Scientist: The target is a YqaH family protein from Bacillus: MNLDKFLKNDREKAEELLKATHALVIESMLKAWIDKDYTACVKHAALIISHCQDLKRMETCKALQETLDALSEKEISRLGRGDLNQIK

The starting antibody Fv, numbered sequentially along each chain, is: VH: QVQLVQSGAEVRKPGASVTVSCKTSGYTFTGSNIVWVRQAPGQGLEWMGVIILAVNVAYFAQKFKGRVTLTRDTSTSTVFMELSSLRSDDTAIYYCARKEYYFSDDDWVGRIDFWGQGTLVTVSS VL: DIVMTQSPLSLPVTPGEAASISCRSSQSLSIFGGPTLLDWYLQKPGQSPQLLIYLVSNRFTGVPHRFSGSGSGTEFTLKISRVEAEDVGVYYCMQSLYSYTFGQGTKVEIK

Co-folded model of the target and the binder:
């Protein structure tokens, strides 16, 4: 499943956005494009961009959390056997 | 147990409007789309439109564009289809159906898996 | 618009015999090498349609193994290996590439 890119707390929302964006791209945007309905194309494209920006923010949050976890673990290793319970 | 329960039969005169409701249960309302299909007496299935519930975006078959409106009420998990400027050839059974997305073979796949019971709309002068 | 053409439109069968229903599309039902968006539905007398096969060949949950779908390009087939009395009804192919278009339907009846 593609949800590994997201923090566990974000996965339900991310899945909802992924499904909605897929329907926008494959169904509504494609139909608007085939029908040459450029007003609808602009409307759908704006929604696609907004959802992709939200998904990108969620990915960035995951990557940032991984970096922070790595830096905390490195600092603990440098100090020896630090108390990991205090970080939580 | 996914269910789509539609409102009861309607009778209208030409030129009027009708609204058919479709109440969903047994799944997350905004996690799927609702497709509207009709069937005239003795005829086949004809797509009318679809609403993407997560974003409240609808699109329609060309034949119905301008006459059909799809709306949602998230608080009651209900979708509404309004057909305006009714004609006698709009006499049909109207169905709502759920289009669900699932992940298969590294891609999202949509399928229409559950249907409402149908709503007969009769347009007669 | 994508036109879906079914044949035959009427198919009387003897119980236990095989049945075959053809569906032809006016254009390809896939984009960018993606899946082929061809589904099969059964509408039993007095009932709403029900999904049988999705993406050409995948049986939906609870659909008996006597139903199989195949095809490629613009030509698709639904087969019933041994028709049972409960299989009577109208069978529709449907495409969902960017809209939804049904074939005319094939009425399967016990002879």
């Amino acid at each position: 499943m593609n949800l590994d890119k997201f923090l566990k707390n974000d996965r339900e929302k991310a899945e909802e956005l992924l499904k909605a964006t897929h329907a926008l791209v494959i169904e509504s945007m494609l139909k608007a494009w085939i029908d040459k309905d450029y007003t609808a194309c602009v409307k759908h494209a704006a929604l696609i961009i907004s959802h992709c920006q939200d998904l990108k923010r969620m990915e960035t949050c995951k990557a940032l959390q991984e970096t922070l976890d790595a830096l905390s673990e490195k600092e603990i290793s440098r100090l020896g056997r630090g108390d990991l319970n205090q970080i939580k | 147990q996914v269910q789509l329960v539609q409102s009861g039969a309607e009778v209208r005169k030409p030129g009027a409007s009708v609204t058919v409701s479709c109440k969903t249960s047994g799944y997350t309302f905004t996690g799927s789309n609702i497709v509207w299909v009709r069937q005239a007496p003795g005829q086949g299935l004809e797509w009318m439109g679809v609403i993407i519930l997560a974003v409240n975006v609808a699109y329609f078959a060309q034949k119905f564009k301008g006459r059909v409106t799809l709306t949602r009420d998230t608080s009651t998990s209900t979708v509404f289809m309004e057909l305006s400027s009714l004609r006698s050839d709009d006499t049909a059974i109207y169905y709502c159906a759920r289009k669900e997305y699932y992940f298969s073979d590294d891609d999202w796949v949509g399928r229409i898996d559950f249907w409402g019971q149908g709503t007969l709309v009769t347009v007669s002068s | 618009d994508i036109v879906m053409t079914q044949s035959p439109l009427s198919l009387p069968v003897t119980p236990g015999e095989a049945a075959s229903i053809s569906c032809r599309s006016s254009q390809s039902l896939s984009i960018f090498g993606g899946p082929t968006l061809l589904d099969w539905y059964l509408q039993k007398p007095g009932q709403s349609p029900q999904l049988l096969i999705y993406l050409v060949s995948n049986r939906f949950t609870g659909v008996p193994h006597r139903f199989s779908g195949s095809g490629s390009g613009t030509e698709f087939t639904l087969k019933i290996s041994r028709v049972e009395a409960e299989d009577v009804g109208v069978y529709y192919c449907m495409q969902s590439l960017y809209s939804y278009t049904f074939g005319q339907g094939t009425k399967v009846e016990i002879k």

Colleague: All the structures and binding outcomes here are computed predictions, and none is a measurement.

Scientist: What does the first step, heavy-chain Y59L, do?

Colleague: Predicted affinity is about unchanged, so the starting design stays the parent. In CDR-H2, Tyr59 hydrogen-bonds to target Glu27 and lies against Glu27, Ser28 and Lys31. Leucine gives up the bond and the Lys31 contact. Heavy-chain Val57 also leaves target Leu24, and heavy-chain Lys65 loses its salt bridge to target Asp37, so these contacts seem dispensable here.

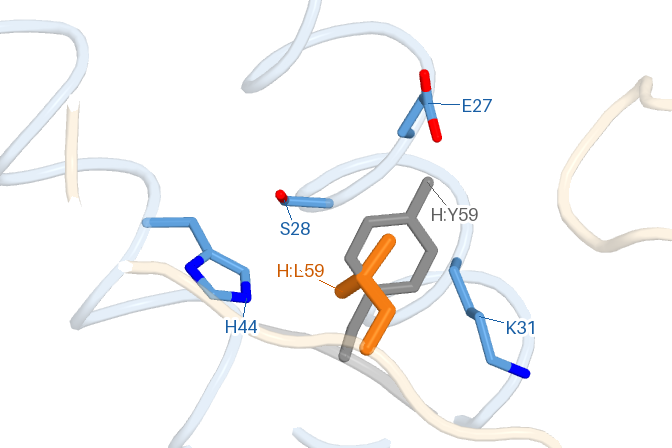
Heavy-chain Y59L, with the old side chain gray, the new one orange, and target Glu27, Ser28, Lys31 and His44 blue. In every panel, a dashed line is a polar contact in that particular model; the description keeps to bonds found in a majority of the models.

Scientist: What about heavy-chain N33S and E100P with light-chain I31P and Y100R?

Colleague: That design is predicted to bind worse. In the parent, heavy-chain Glu100 forms a salt bridge with target Lys19, light-chain Tyr100 hydrogen-bonds to target Glu27, and the other two residues only graze the target. The mutant cannot be placed reliably, and no single mutation can be blamed.

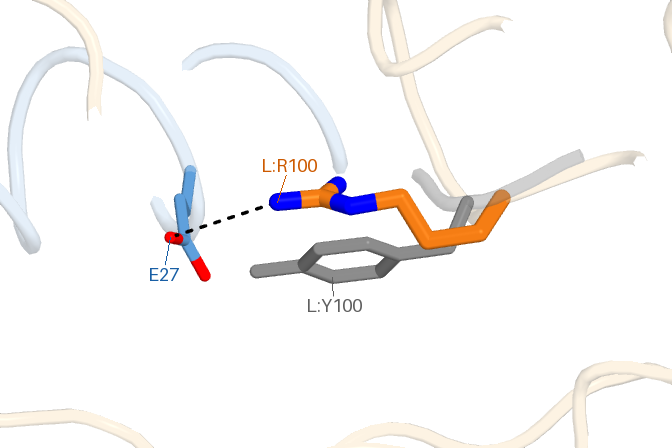
Light-chain Y100R beside target Glu27.

Scientist: And heavy-chain E100V alone?

Colleague: Predicted affinity falls. Valine has no charge with which to pair this CDR-H3 position with target Lys19. The missing salt bridge is the likely cause, though there is no dependable model of the new complex.

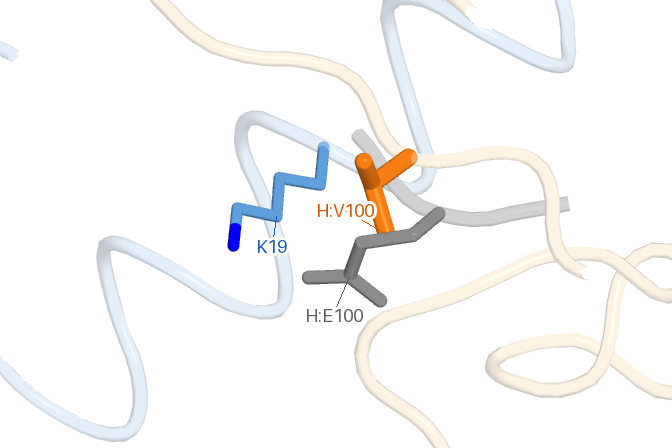
Heavy-chain E100V beside target Lys19.

Scientist: Next door, how does heavy-chain Y101G fare?

Colleague: It is expected to reduce affinity. Tyr101 rests against target Lys19, His22 and Ala23 and hydrogen-bonds to Glu27. The mutant's placement is uncertain, but glycine has no side chain to cover that stretch of helix and may also loosen the loop.

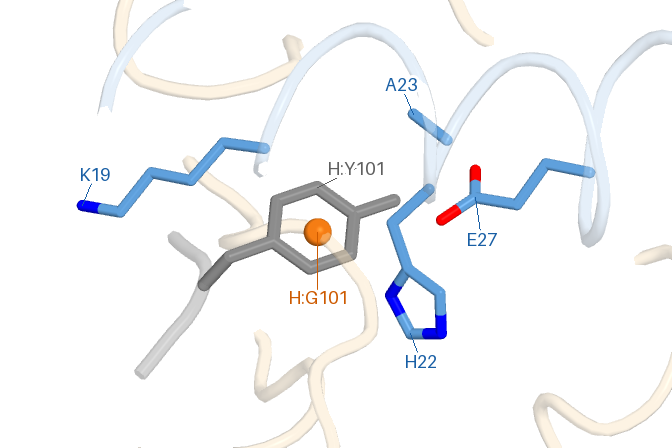
Heavy-chain Y101G with target Lys19, His22, Ala23 and Glu27.

Scientist: Suppose heavy-chain V57F, K99R and D107S come with light-chain F32N?

Colleague: Predicted affinity falls, and no clear binding mode emerges. In the parent, heavy-chain Val57 touches target Leu24 and heavy-chain Lys99 pairs with target Glu27, while the other two make little or no contact. Bulkier residues may fit poorly at 57 and 99, but this step cannot separate the effects.

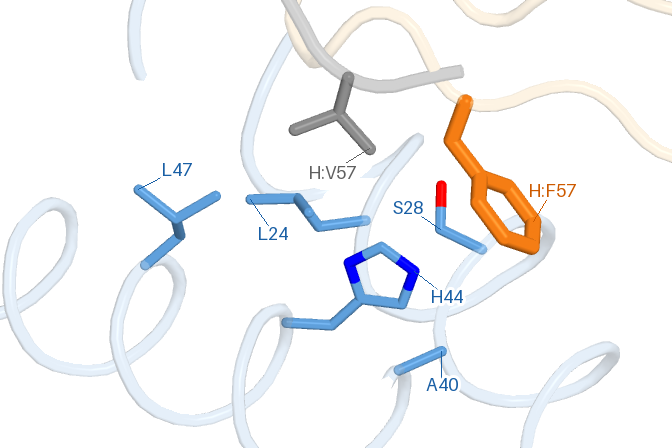
Heavy-chain V57F with target Leu24, Ser28, Ala40, His44 and Leu47.

Scientist: What comes of heavy-chain Y59H with E100D?

Colleague: The modelled interface improves, and this becomes the parent. His59 still lies against target Glu27, Ser28 and Lys31, but hydrogen-bonds to Ser28 instead of Glu27. Asp100 keeps the salt bridge to target Lys19 on a shorter side chain. Both preserve much of the old chemistry, and either could account for the gain.

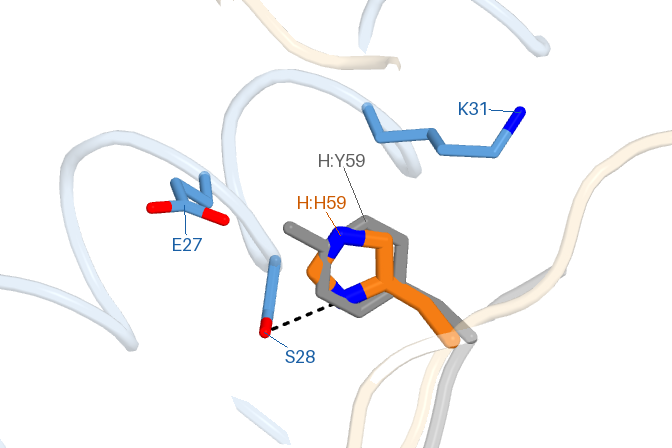
Heavy-chain Y59H with target Glu27, Ser28 and Lys31.

Scientist: What does light-chain S99T do?

Colleague: Predicted affinity holds level, so the mutation is not kept. This CDR-L3 serine has no consistent contact, whereas threonine, with its extra methyl group, reaches target Lys31. Heavy-chain Tyr101 also settles against target Glu27. Added contact evidently need not bring a benefit.

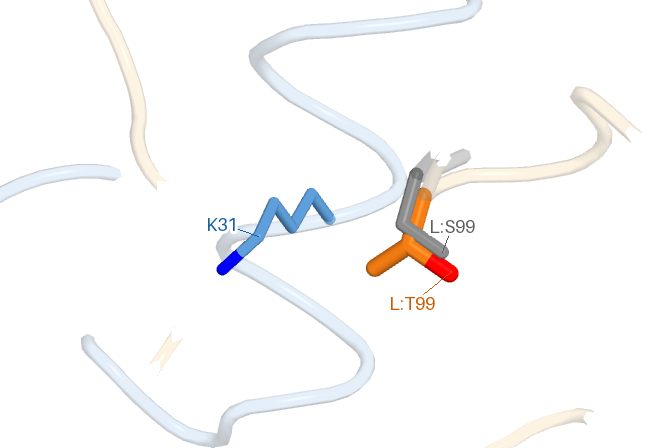
Light-chain S99T beside target Lys31.

Scientist: And heavy-chain Y101W?

Colleague: Predicted affinity rises, giving a new parent. Tryptophan keeps the backbone hydrogen bond to target Lys19 and the packing along Lys19, His22 and Ala23. It leans on target Glu27 where tyrosine makes a hydrogen bond, so the broader ring probably more than repays that loss.

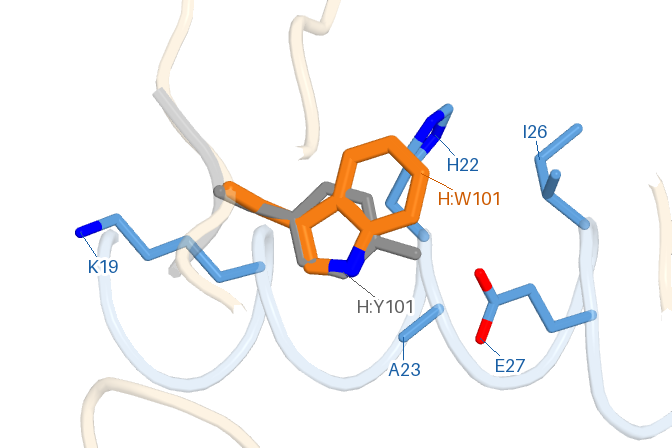
Heavy-chain Y101W with target Lys19, His22, Ala23, Ile26 and Glu27.

Scientist: How about light-chain Y100K?

Colleague: It is predicted to bind far worse. Tyr100 both touches and hydrogen-bonds to target Glu27. Lysine might look a natural partner for glutamate, yet no trustworthy complex results. The ring's shape and the position of its hydroxyl may matter more than opposite charge.

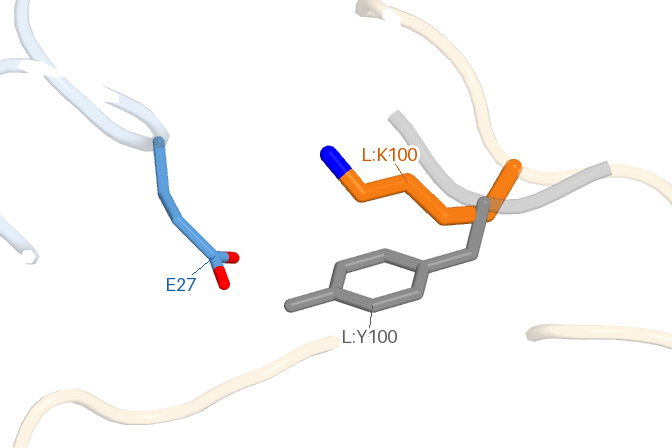
Light-chain Y100K beside target Glu27.

Scientist: What happens with heavy-chain L53P, A54L, N56G and W101Y together?

Colleague: They are expected to enhance affinity, and all four pass into the parent. Ala54 touches target Glu16, while the larger Leu54 reaches the nonpolar Leu17 and Ala20. Positions 53 and 56 make no stable contact before or after, though proline and glycine could reshape CDR-H2. Tyr101 regains its hydrogen bond to target Glu27 but, in this model, loses Lys19.

Elsewhere, heavy-chain Thr28 gains target Glu16, heavy-chain Val57 gains target His44, and heavy-chain Val55 moves from target His51 to Leu47. Heavy-chain Trp47 leaves target Lys31, and heavy-chain His59 loses its bond to target Ser28. Better hydrophobic packing is a plausible explanation, but no mutation is isolated.

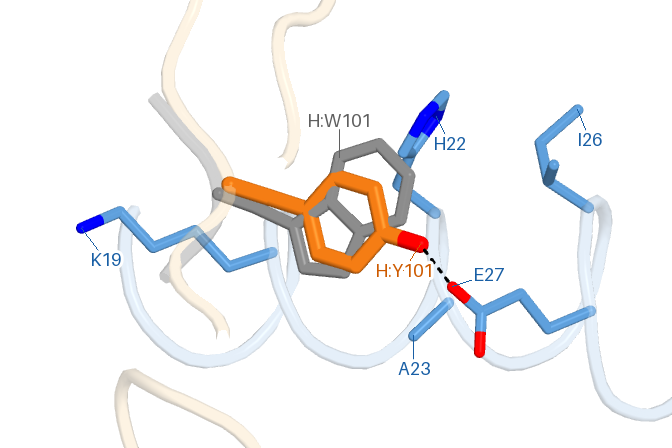
Heavy-chain W101Y with target Lys19, His22, Ala23, Ile26 and Glu27.

Scientist: And heavy-chain L54I with light-chain L97I, Y98P and Y100S?

Colleague: Predicted affinity falls steeply, leaving no credible binding geometry. In the parent, light-chain Tyr98 covers target Glu27, Leu30, Lys31 and Ile34, and light-chain Tyr100 bonds to Glu27. Removing both rings is the obvious suspect. Still, heavy-chain Leu54 sits on target Leu17 and Ala20 and light-chain Leu97 skims the surface, so the isoleucines could contribute.

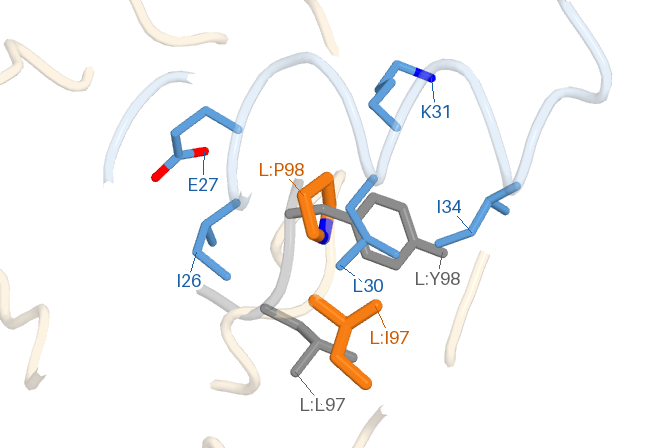
Light-chain Y98P and L97I with target Ile26, Glu27, Leu30, Lys31 and Ile34.

Scientist: What does heavy-chain T28N give?

Colleague: It is predicted to bind better and is carried forward. In CDR-H1, threonine merely rests against target Glu16, whereas asparagine hydrogen-bonds to it. An amide is a good donor to a carboxylate, which probably explains the gain.

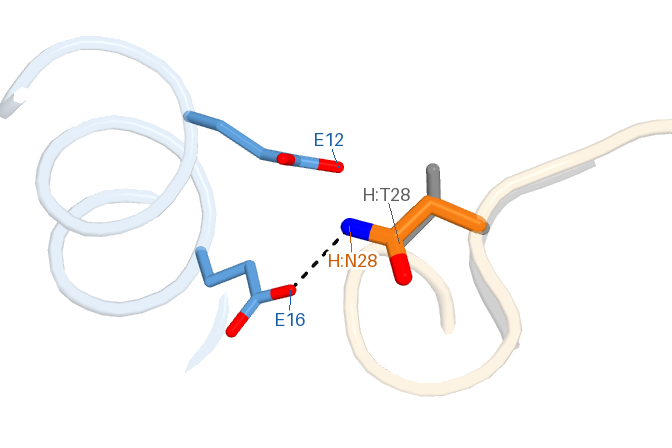
Heavy-chain T28N with target Glu12 and Glu16.

Scientist: What if heavy-chain N28T is paired with Y102G?

Colleague: The modelled interface deteriorates sharply. Position 28 trades its hydrogen bond to target Glu16 back for simple packing. Tyr102 only brushes target Lys19 and glycine makes no lasting contact, so the contacts hardly explain so large a drop. Glycine may make CDR-H3 too flexible.

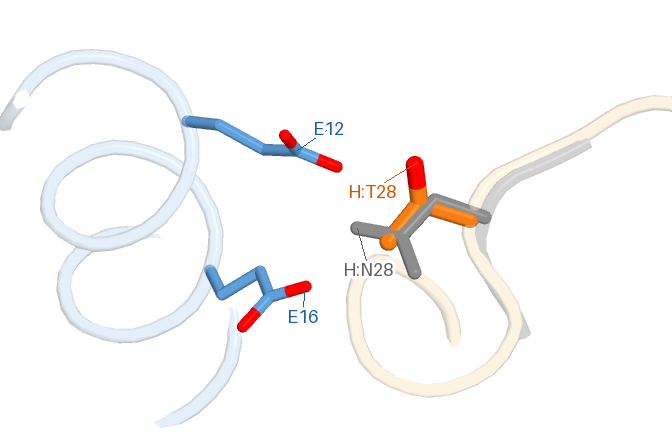
Heavy-chain N28T with target Glu12 and Glu16.

Scientist: How does heavy-chain I52V fare?

Colleague: Predicted affinity falls a long way. Ile52 sits on the hydrophobic patch of target Ala20, Ala23 and Leu24, while valine, one carbon smaller, just grazes Ser28. Heavy-chain Leu54 and Val57 lose target Leu17 and Leu24 respectively, and heavy-chain Trp108 loses its hydrogen bond to target His22. Heavy-chain His59 regains target Ser28, apparently without compensating. Isoleucine seems to seat the surrounding interface.

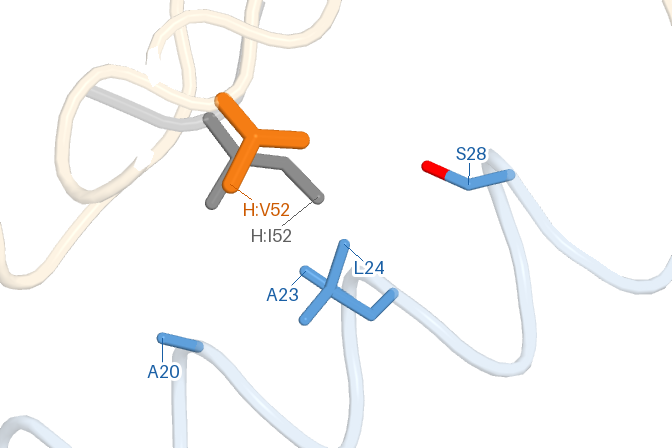
Heavy-chain I52V with target Ala20, Ala23, Leu24 and Ser28.

Scientist: And heavy-chain D100L?

Colleague: It is expected to reduce affinity greatly. Leucine resembles aspartate in shape but cannot form the salt bridge to target Lys19, and the complex is no longer modelled with confidence. Together with the valine result, this suggests the position needs a negative charge.

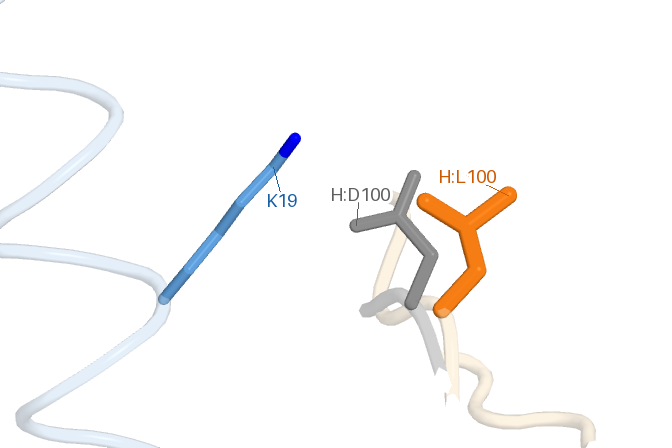
Heavy-chain D100L beside target Lys19.

Scientist: What about heavy-chain N28T with Y102K?

Colleague: Predicted binding is much the same, and the parent stays. Thr28 gives up the bond to target Glu16 but touches it and hydrogen-bonds to Glu12. Position 102 swaps a glancing contact with target Lys19 for one with Met1. Since N28T is tolerated here, glycine looks the likelier cause of the earlier pair's large loss.

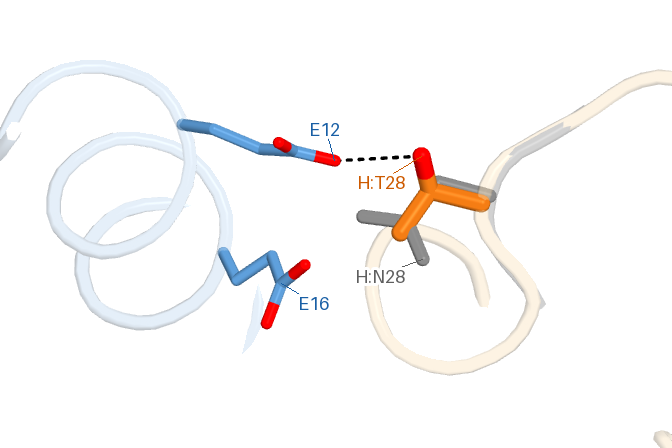
Heavy-chain N28T near target Glu12 and Glu16.

Scientist: And heavy-chain N28G, V57Y and F103Y with light-chain L97S?

Colleague: That design is predicted to bind much worse. Heavy-chain Tyr57 leaves target Leu24, lies against Lys31, Ala32, Ala40 and His44, and hydrogen-bonds to Asp35, but the whole antibody shifts. Heavy-chain Gly28 and Thr30 lack the bonds to target Glu16, and heavy-chain Ile52 slides from target Ala20 and Ala23 toward Ser28. Heavy-chain Tyr103 touches target Met1 without the former backbone bond, and light-chain position 97 loses its faint contact. The new contacts apparently cannot replace the old, though which mutation drives the shift is unclear.

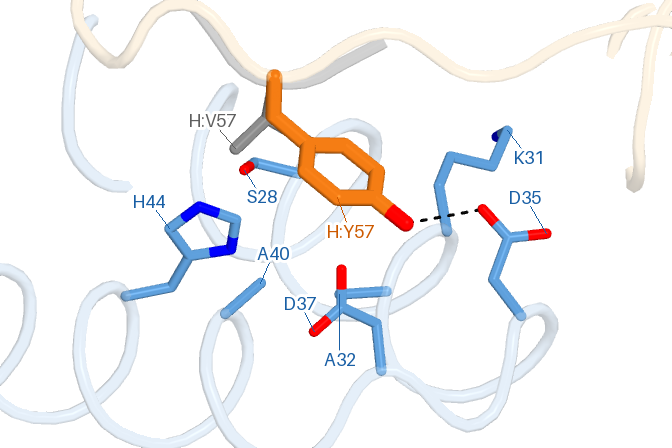
Heavy-chain V57Y, with the old binder laid onto the new pose, near target Ser28, Lys31, Ala32, Asp35, Asp37, Ala40 and His44.

Scientist: Which design is best overall?

Colleague: The one carrying heavy-chain T28N, L53P, A54L, N56G, Y59H and E100D, with the light chain unchanged. It is predicted to bind far better than the start, and its interface is modelled with moderate confidence. Its sequence is: VH: QVQLVQSGAEVRKPGASVTVSCKTSGYNFTGSNIVWVRQAPGQGLEWMGVIIPLVGVAHFAQKFKGRVTLTRDTSTSTVFMELSSLRSDDTAIYYCARKDYYFSDDDWVGRIDFWGQGTLVTVSS VL: DIVMTQSPLSLPVTPGEAASISCRSSQSLSIFGGPTLLDWYLQKPGQSPQLLIYLVSNRFTGVPHRFSGSGSGTEFTLKISRVEAEDVGVYYCMQSLYSYTFGQGTKVEIK

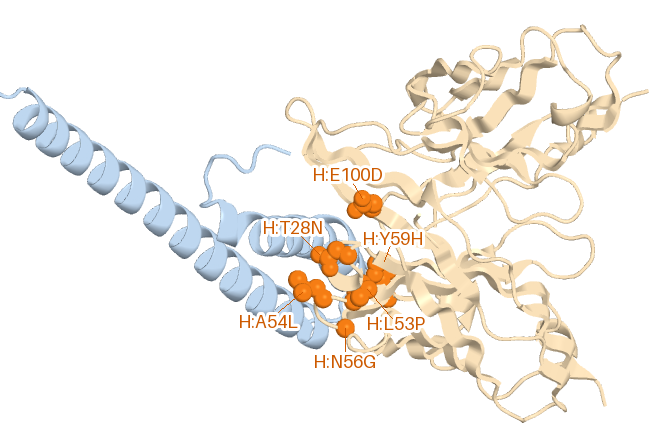
The final complex, with the target pale blue, the binder pale orange and side chains that differ from the start as orange spheres.

Scientist: So what does this target want from a binder?

Colleague: The predictions favor hydrophobic packing on target Leu17, Ala20, Ala23 and Leu24, supplied by heavy-chain Ile52 alongside Leu54 and Val57. Of these, only Ile52 is tested alone. Around that patch they favor partners for the target's charges: an acid at heavy-chain 100 for Lys19, hydrogen-bond donors at heavy-chain 28 and 30 for Glu16, and light-chain Tyr100 with heavy-chain Lys99 for Glu27.

They also favor an aromatic ring at heavy-chain 101, with tryptophan ahead of tyrosine in the one direct comparison. The best model keeps heavy-chain Trp108 against target His22 and light-chain Tyr98 against target Leu30, Lys31 and Ile34. Heavy-chain 59 and light-chain 99 allow some variation. The predictions argue against shortening heavy-chain Ile52, making heavy-chain 100 nonpolar, putting glycine at heavy-chain 101 or probably 102, and replacing light-chain Tyr100, even with a residue of complementary charge.